The target is a TerB family tellurite resistance protein from Xanthomonadales.

Target sequence: MSTEGGMSGMLRDLGHMLGGLFGGGEVSPERKLTLEVLFGLLGYLAKLDSLITSHEADFINHKMDELNLNMRERELVSEALQHGRNREIDLSTEFKRFREVHKPGSEECERLYDALLHLAAADERLRPKERQFLETATVELGFDPSELDKRLAKLHTK

Starting minibinder sequence: MSSSDINFLIAIIYGIILFVEIEIKDAKKKKGDGKDERIKQLRHIKRTALKLLEELEKEEKKEKHH

Folding the sequences together gives this model.
């Protein structure tokens, strides 16, 4: 039997808190756009790194269930991941959509950038296509081009 | 969990943090005595999610070196 360690407990605790906050509500246009762009870009990037497996949909659905995301949010995330994975998105368009709601250099742009960096920099090497993707994200999200190498170095020193 | 599973879970938690930050921003725009309690709750959720990220990053390093 697999053990459900402290991280699984933390995930369920977070889900209970989120269920009290987000349960049953409509997905606002801002949140819908944020989900679509974030997970579309993550799906695109994960395909570049061959990180997505045949079980990705089941894993994501299980984690969203543990986090008490409503059915509409689960469907949006799954669709966004699929569109990104299948190259059904245009990167420039998605970054533009995000910037129209979240100003360049905002906390929201910071969080999106952090998510992309963590996924791409999971190992010590960064493949050329992944670096090109991150260079684009850096500029599109309003960061100085030098930020990419600084942040990558920071992720690799821990 | 595999390294791939950990990376995807990290991405999901970033999505949750984005949602909470949007909710905090929206709550700050509203006037009323109740907004401080809502912001306090949202900040608590954000802190919990950030702590979970920290633990996931530790687990990611273990899988990387294993």
């Amino acid at each position: 039997m697999s053990t459900e360690g402290g991280m699984s407990g933390m995930l369920r605790d977070l889900g209970h808190m989120l269920g009290g906050l987000f349960g049953g509500g409509e997905v606002s246009p801002e949140r819908k756009l944020t989900l679509e762009v974030l997970f579309g870009l993550l799906g695109y990037l994960a395909k570049l790194d061959s990180l997505i497996t045949s079980h990705e949909a089941d894993f994501i659905n299980h984690k969203m269930d543990e986090l008490n995301l409503n059915m509409r949010e689960r469907e949006l995330v799954s669709e966004a991941l699929q569109h990104g994975r299948n190259r059904e998105i245009d990167l420039s368009t998605e970054f533009k959509r995000f910037r129209e709601v979240h100003k360049p250099g905002s906390e929201e742009c910071e969080r999106l950038y952090d998510a992309l960096l963590h996924l791409a920099a999971a190992d010590e090497r960064l493949r050329p296509k992944e670096r090109q993707f991150l260079e684009t994200a850096t500029v599109e999200l309003g960061f100085d081009p030098s930020e990419l190498d600084k942040r990558l170095a920071k992720l690799h020193t821990k | 969990m595999s390294s791939s599973d950990i990376n995807f879970l990290i991405a999901i938690i970033y999505g949750i943090i984005l949602f909470v930050e949007i909710e905090i921003k929206d709550a700050k725009k509203k006037k009323g005595d109740g907004k401080d309690e809502r912001i306090k709750q949202l900040r608590h959720i954000k802190r919990t999610a950030l702590k979970l990220l920290e633990e996931l990053e530790k687990e990611e390093k273990k899988e990387k070196h294993h």

All structures and outcomes described here are computed predictions, not measurements.

## Variant 1: F8I

Binder F8, in the first helix, lies against target A46, I52, F59 and I60. If the binder is edited by F8I, it is predicted to bind more strongly than the starting design. I8 keeps target I52 and I60, gives up A46 and F59, and adds E56. A compact, branched side chain may fit this largely hydrophobic site more easily than a ring. This variant becomes the incumbent, the best design so far and the basis for further substitutions.

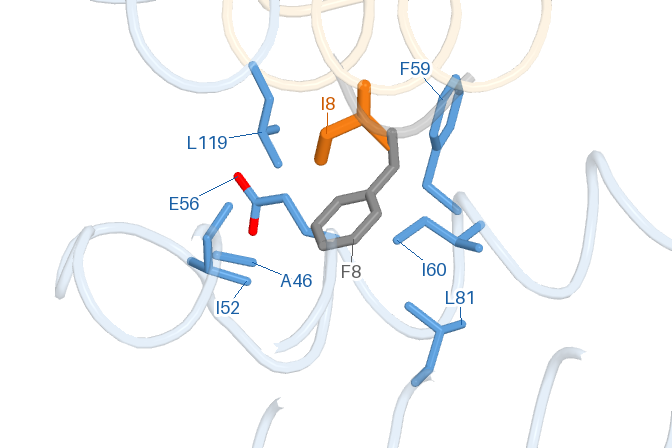
F8I is shown with the old side chain in gray, the new one in orange, and target residues including I52, E56, F59 and I60 in blue. These views use one predicted model apiece and draw its polar contacts as dashes; some don't hold up in repeat predictions, and the text doesn't count them.

## Variant 2: E21K

In the first helix, binder E21 forms a salt bridge with target R111 but also sits against the like-charged E107. The binder carrying E21K is predicted to underperform the incumbent. It has no reliable modelled placement, so its contacts are unknown. Losing the bridge and setting lysine beside arginine probably costs more than any attraction to target E107 repays.

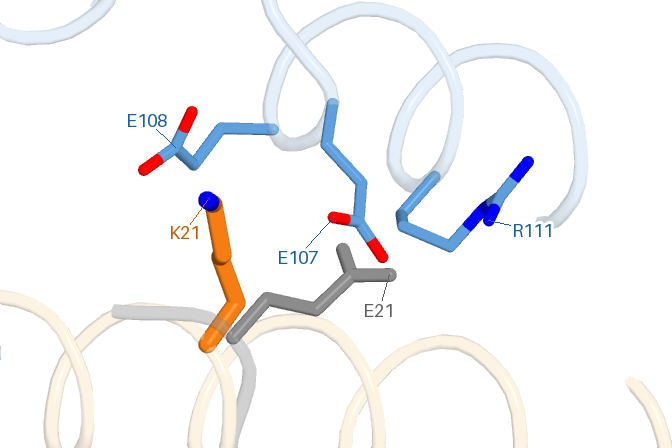
E21K is shown with target E107, E108 and R111.

## Variant 3: I10H

Binder I10, also in the first helix, rests on target H118. Predicted binding for I10H is far worse than that of the incumbent. The variant's position on the target is uncertain. One possible reason is that isoleucine offers the target's ring a nonpolar surface that the flatter, more polar histidine cannot reproduce.

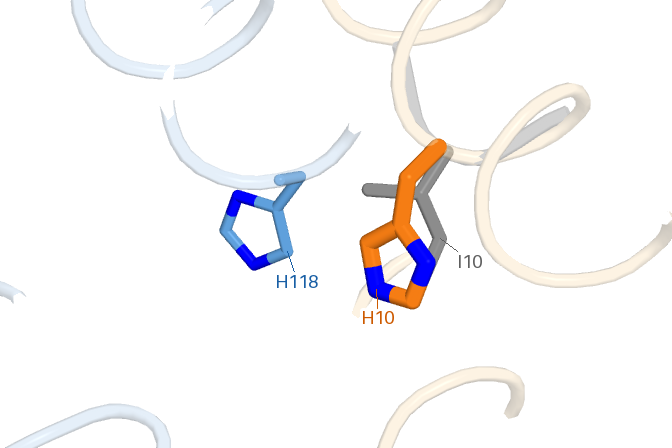
I10H is shown with target H118.

## Variant 4: L9R/A11S

On the first helix, binder L9 touches target F59 and K63, while binder A11 meets target A115. Introduced together, L9R/A11S is a large setback for predicted binding, and no dependable arrangement of the complex emerges. Arginine may be repelled by target K63, and serine may bury a hydroxyl without a partner, but their effects cannot be separated.

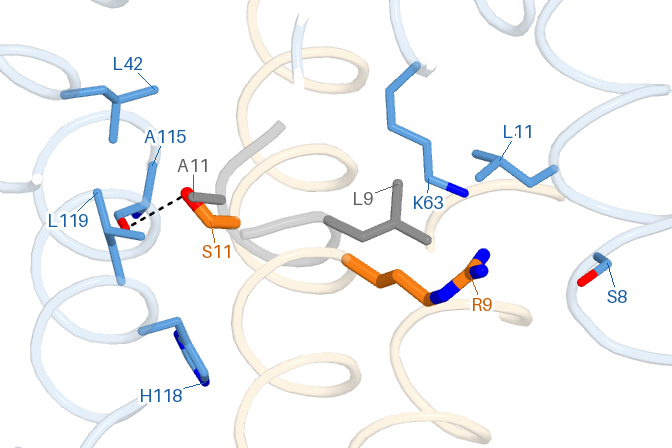
L9R/A11S is shown with target residues including L11, L42, K63 and A115.

## Variant 5: N7L

Binder N7, early in the first helix, contacts target A122. The N7L substitution is about neutral with respect to predicted affinity. L7 keeps that contact and adds target L119, while contacts farther along the helix are both gained and lost. Extra hydrophobicity alone appears to buy little here, and the incumbent stays.

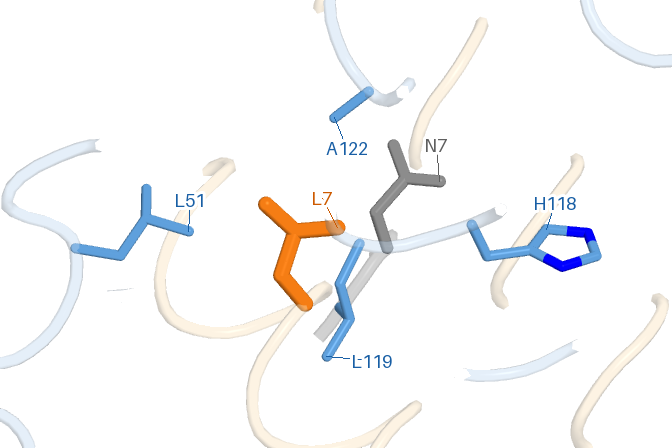
N7L is shown with target L51, H118, L119 and A122.

## Variant 6: S4Y

Near the start of the first helix, binder S4 hydrogen-bonds to target E56. If the binder is edited by S4Y, it is expected to bind about as strongly as the incumbent. Y4 lies against target L51, E56 and A122 but lacks the hydrogen bond, so the added packing may only offset the lost polar interaction. S4Y is not retained.

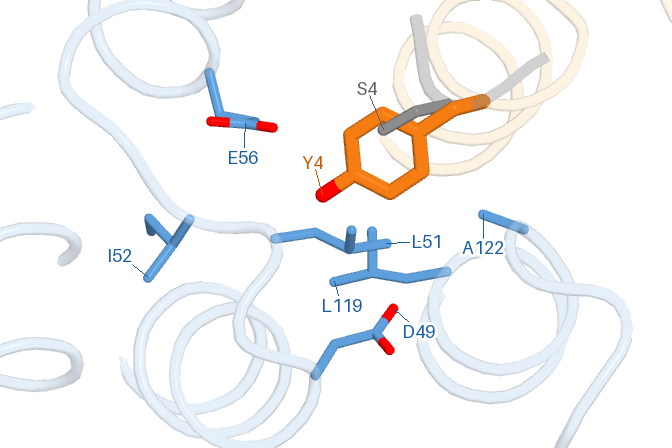
S4Y is shown with target residues including L51, E56 and A122.

## Variant 7: A11N/E21K

Binder A11 sits against target A115, and binder E21 pairs with target R111. The binder carrying A11N/E21K is predicted to fall far short of the incumbent, and its contacts cannot be assigned with confidence. E21K is already unfavorable alone. The larger loss here suggests that asparagine adds a penalty, perhaps by bringing a bigger, polar group into a tight nonpolar space.

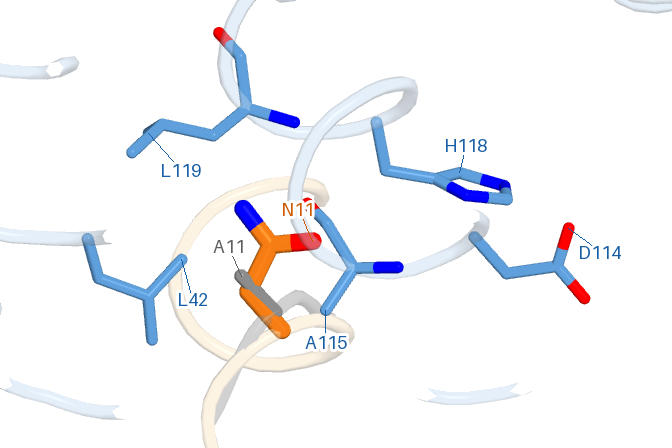
The A11N substitution is shown with target L42, D114, A115, H118 and L119.

## Variant 8: F19R

Binder F19, in the first helix, nestles among target T34, L35, L38 and F39. Computed binding for F19R is far poorer than that of the incumbent. No trustworthy bound structure results. The likely problem is that a hydrophobic patch loses its aromatic partner and receives a charge that is costly to bury.

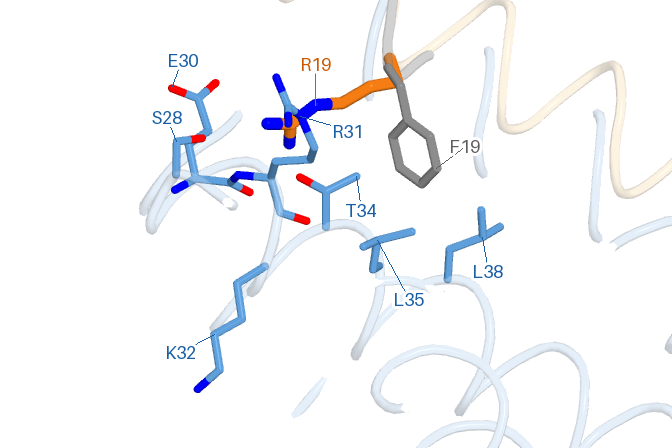
F19R is laid onto the earlier design's pose, with target residues including R31, T34, L35 and L38.

## Variant 9: L42E

In the second helix, binder L42 touches target L21. Introduced into the binder, L42E is a roughly neutral change for predicted binding. E42 still reaches target L21. This position is probably exposed enough for glutamate's methylene groups to make the contact while its charge stays in water. The incumbent keeps its leucine.

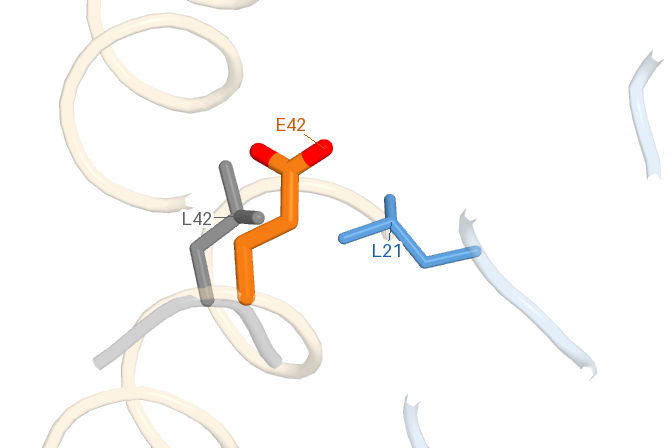
Binder substitution L42E is shown with target L21.

## Variant 10: L18A/I22V

Late in the first helix, binder L18 contacts target T34, F98, E108 and R111. One turn along, binder I22 contacts target E30, T34 and H102. The L18A/I22V pair sharply reduces predicted affinity and leaves the binding geometry unresolved. Both substitutions shorten hydrophobic side chains and may leave a gap around target T34, though neither can be blamed individually.

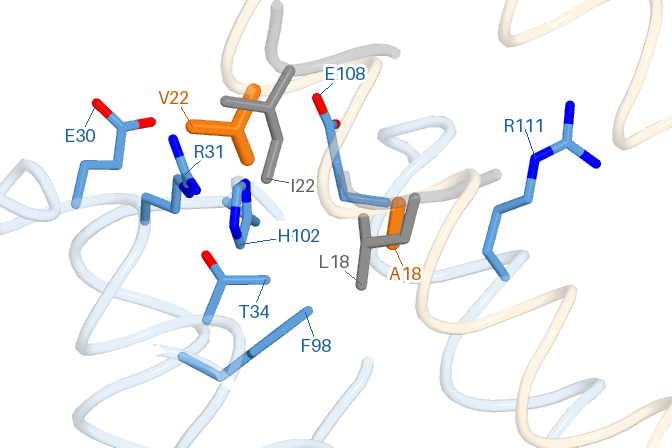
L18A/I22V is shown with target residues including T34, F98, H102 and R111.

## Variant 11: K61Q

Near the end of the second helix, binder K61 lies against target K158 and hydrogen-bonds to its backbone. If the binder is edited by K61Q, its predicted binding is about as strong as the incumbent's. Q61 hydrogen-bonds to target T157 instead. One peripheral polar contact seems to stand in for another, and the substitution is not carried forward.

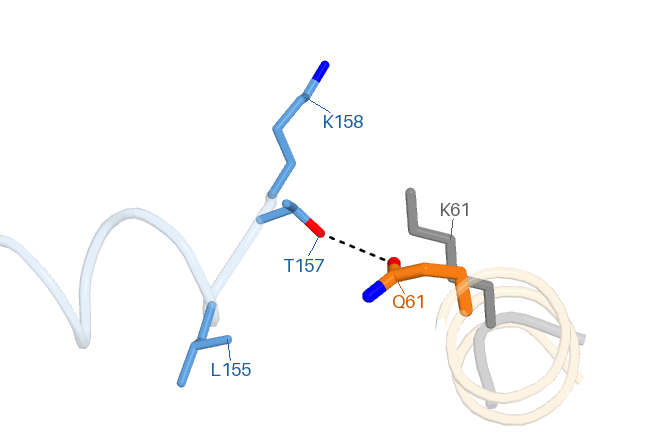
K61Q is shown with target L155, T157 and K158.

## Variant 12: S4R/L52F

Binder S4 makes its hydrogen bond to target E56, while binder L52, in the second helix, touches target M10 and L11. The binder carrying S4R/L52F is predicted to outperform the incumbent. R4 forms salt bridges with target D49 and E56 and touches A122. F52 keeps target M10 and L11 and adds M7.

Arginine suits the nearby acidic groups, and an aromatic ring suits flexible methionines, so either substitution or both could explain the gain. Both join F8I in the new incumbent.

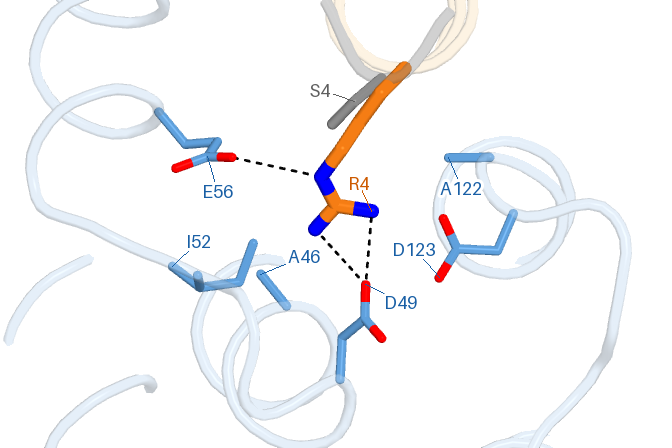
The S4R substitution is shown with target residues including D49, E56, A122 and D123.

## Variant 13: A11I

In this incumbent, binder A11 contacts target L42 and A115. Modelled binding for A11I is worse than that of the incumbent. I11 keeps target L42 but exchanges A115 for L119. Nearby, binder R4 loses its bridge to target D49, and binder N7 stops packing against target H118 and A122, although it gains a hydrogen bond to the H118 backbone. The extra bulk may nudge the helix out of its seat.

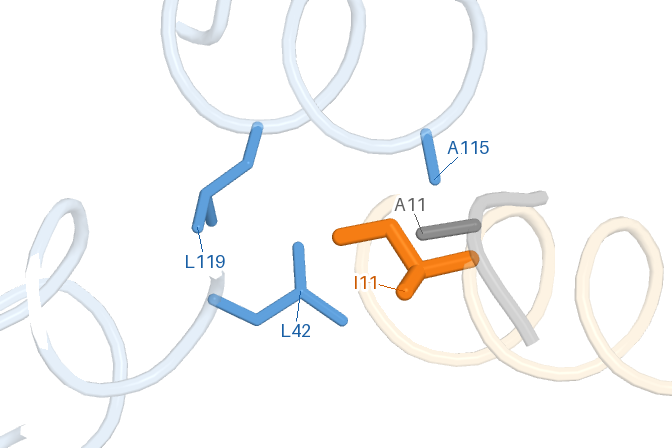
A11I is shown with target L42, A115 and L119.

## Variant 14: E23K

Toward the end of the first helix, binder E23 touches target F22 and forms a salt bridge with target R31. Introduced into the binder, E23K is a major setback for predicted binding. The variant cannot be placed reliably on the target. Reversing the charge presumably turns attraction to that arginine into repulsion.

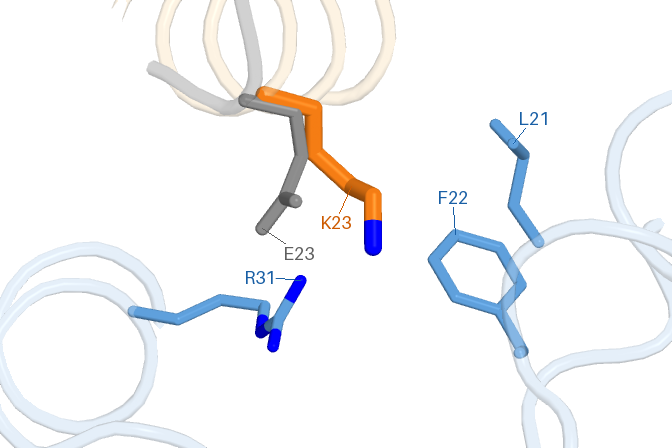
E23K is shown with target L21, F22 and R31.

## Variant 15: N7Y

Binder N7 now touches target H118 and A122 and hydrogen-bonds to the histidine. The N7Y substitution greatly enhances predicted affinity. Y7 spreads across target H118, A121, A122 and L155 and hydrogen-bonds to the backbone of L155, although binder R4 loses its bridge to target D49.

Recall that leucine at position 7 is neutral, albeit in an earlier incumbent. The comparison suggests that tyrosine's reach, flat ring and terminal hydroxyl matter more than hydrophobicity alone. N7Y is carried into the new incumbent.

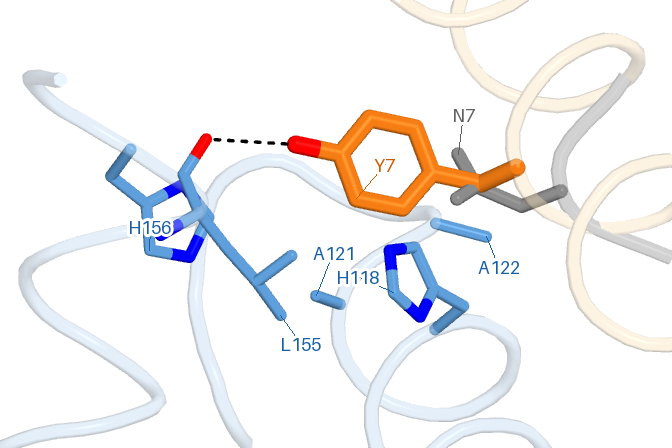
N7Y is shown with target H118, A121, A122, L155 and H156.

## Variant 16: A11Y

Binder A11 still rests against target A115. If the binder is edited by A11Y, it is expected to bind far less strongly than the incumbent. Y11 contacts target L38, L42, A115, L116 and L119 and hydrogen-bonds to the L38 backbone. Binder R4 regains its bridge to target D49, but binder Y7 loses both target A121 and the hydrogen bond to target L155.

As with isoleucine, a larger residue at position 11 appears to disturb the packing one turn away. A residue can gain contacts at the expense of the interface as a whole.

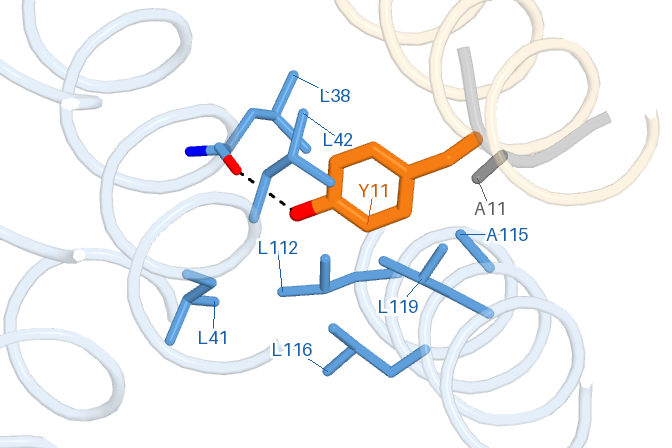
A11Y is shown with target residues including L38, L42, A115, L116 and L119.

## The resulting design

The best design overall carries S4R/N7Y/F8I/L52F. It is predicted to bind far better than the starting design, with a confidently modelled interface.

Final sequence: MSSRDIYILIAIIYGIILFVEIEIKDAKKKKGDGKDERIKQLRHIKRTALKFLEELEKEEKKEKHH

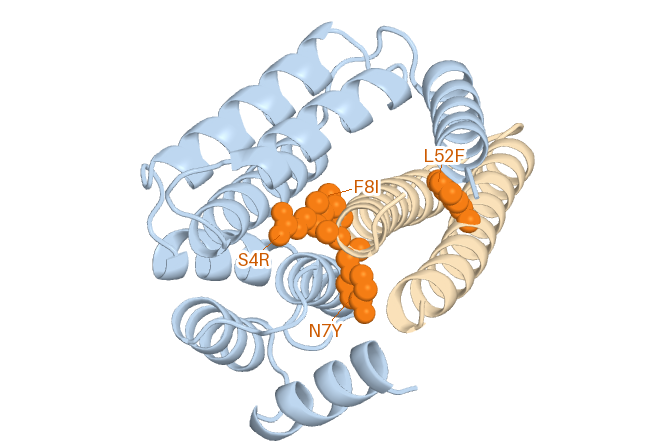
The whole final complex is shown with the target in pale blue, the binder in pale orange, and the side chains that differ from the start as orange spheres.

## What this target wants from a binder

The predictions favor a first helix with a closely fitted, mostly hydrophobic face. Tyrosine is preferred at binder position 7, where it covers target H118, A121 and A122 and reaches the L155 backbone. Isoleucine is favored over phenylalanine at position 8 and over histidine at position 10. Position 11 does best as alanine: larger residues are disfavored, and polar ones fare poorly too, though they appear only in paired substitutions. Farther along, the predictions favor keeping binder F19 and the bulk of the L18 and I22 pair.

Around that face, they favor complementary charges, with binder E21 opposite target R111 and binder E23 opposite target R31. Binder R4 also finds an acidic partner, but which one varies, and in the final complex it is target D123. Its benefit is seen only together with binder F52, through which the second helix covers target M7, M10 and L11. Binder positions 42 and 61 seem more forgiving, accepting glutamate and glutamine respectively.

The changes to avoid, on these predictions, are crowding binder position 11, burying a charge at 19, trimming 18 and 22 together, and reversing the charge at 21 or 23.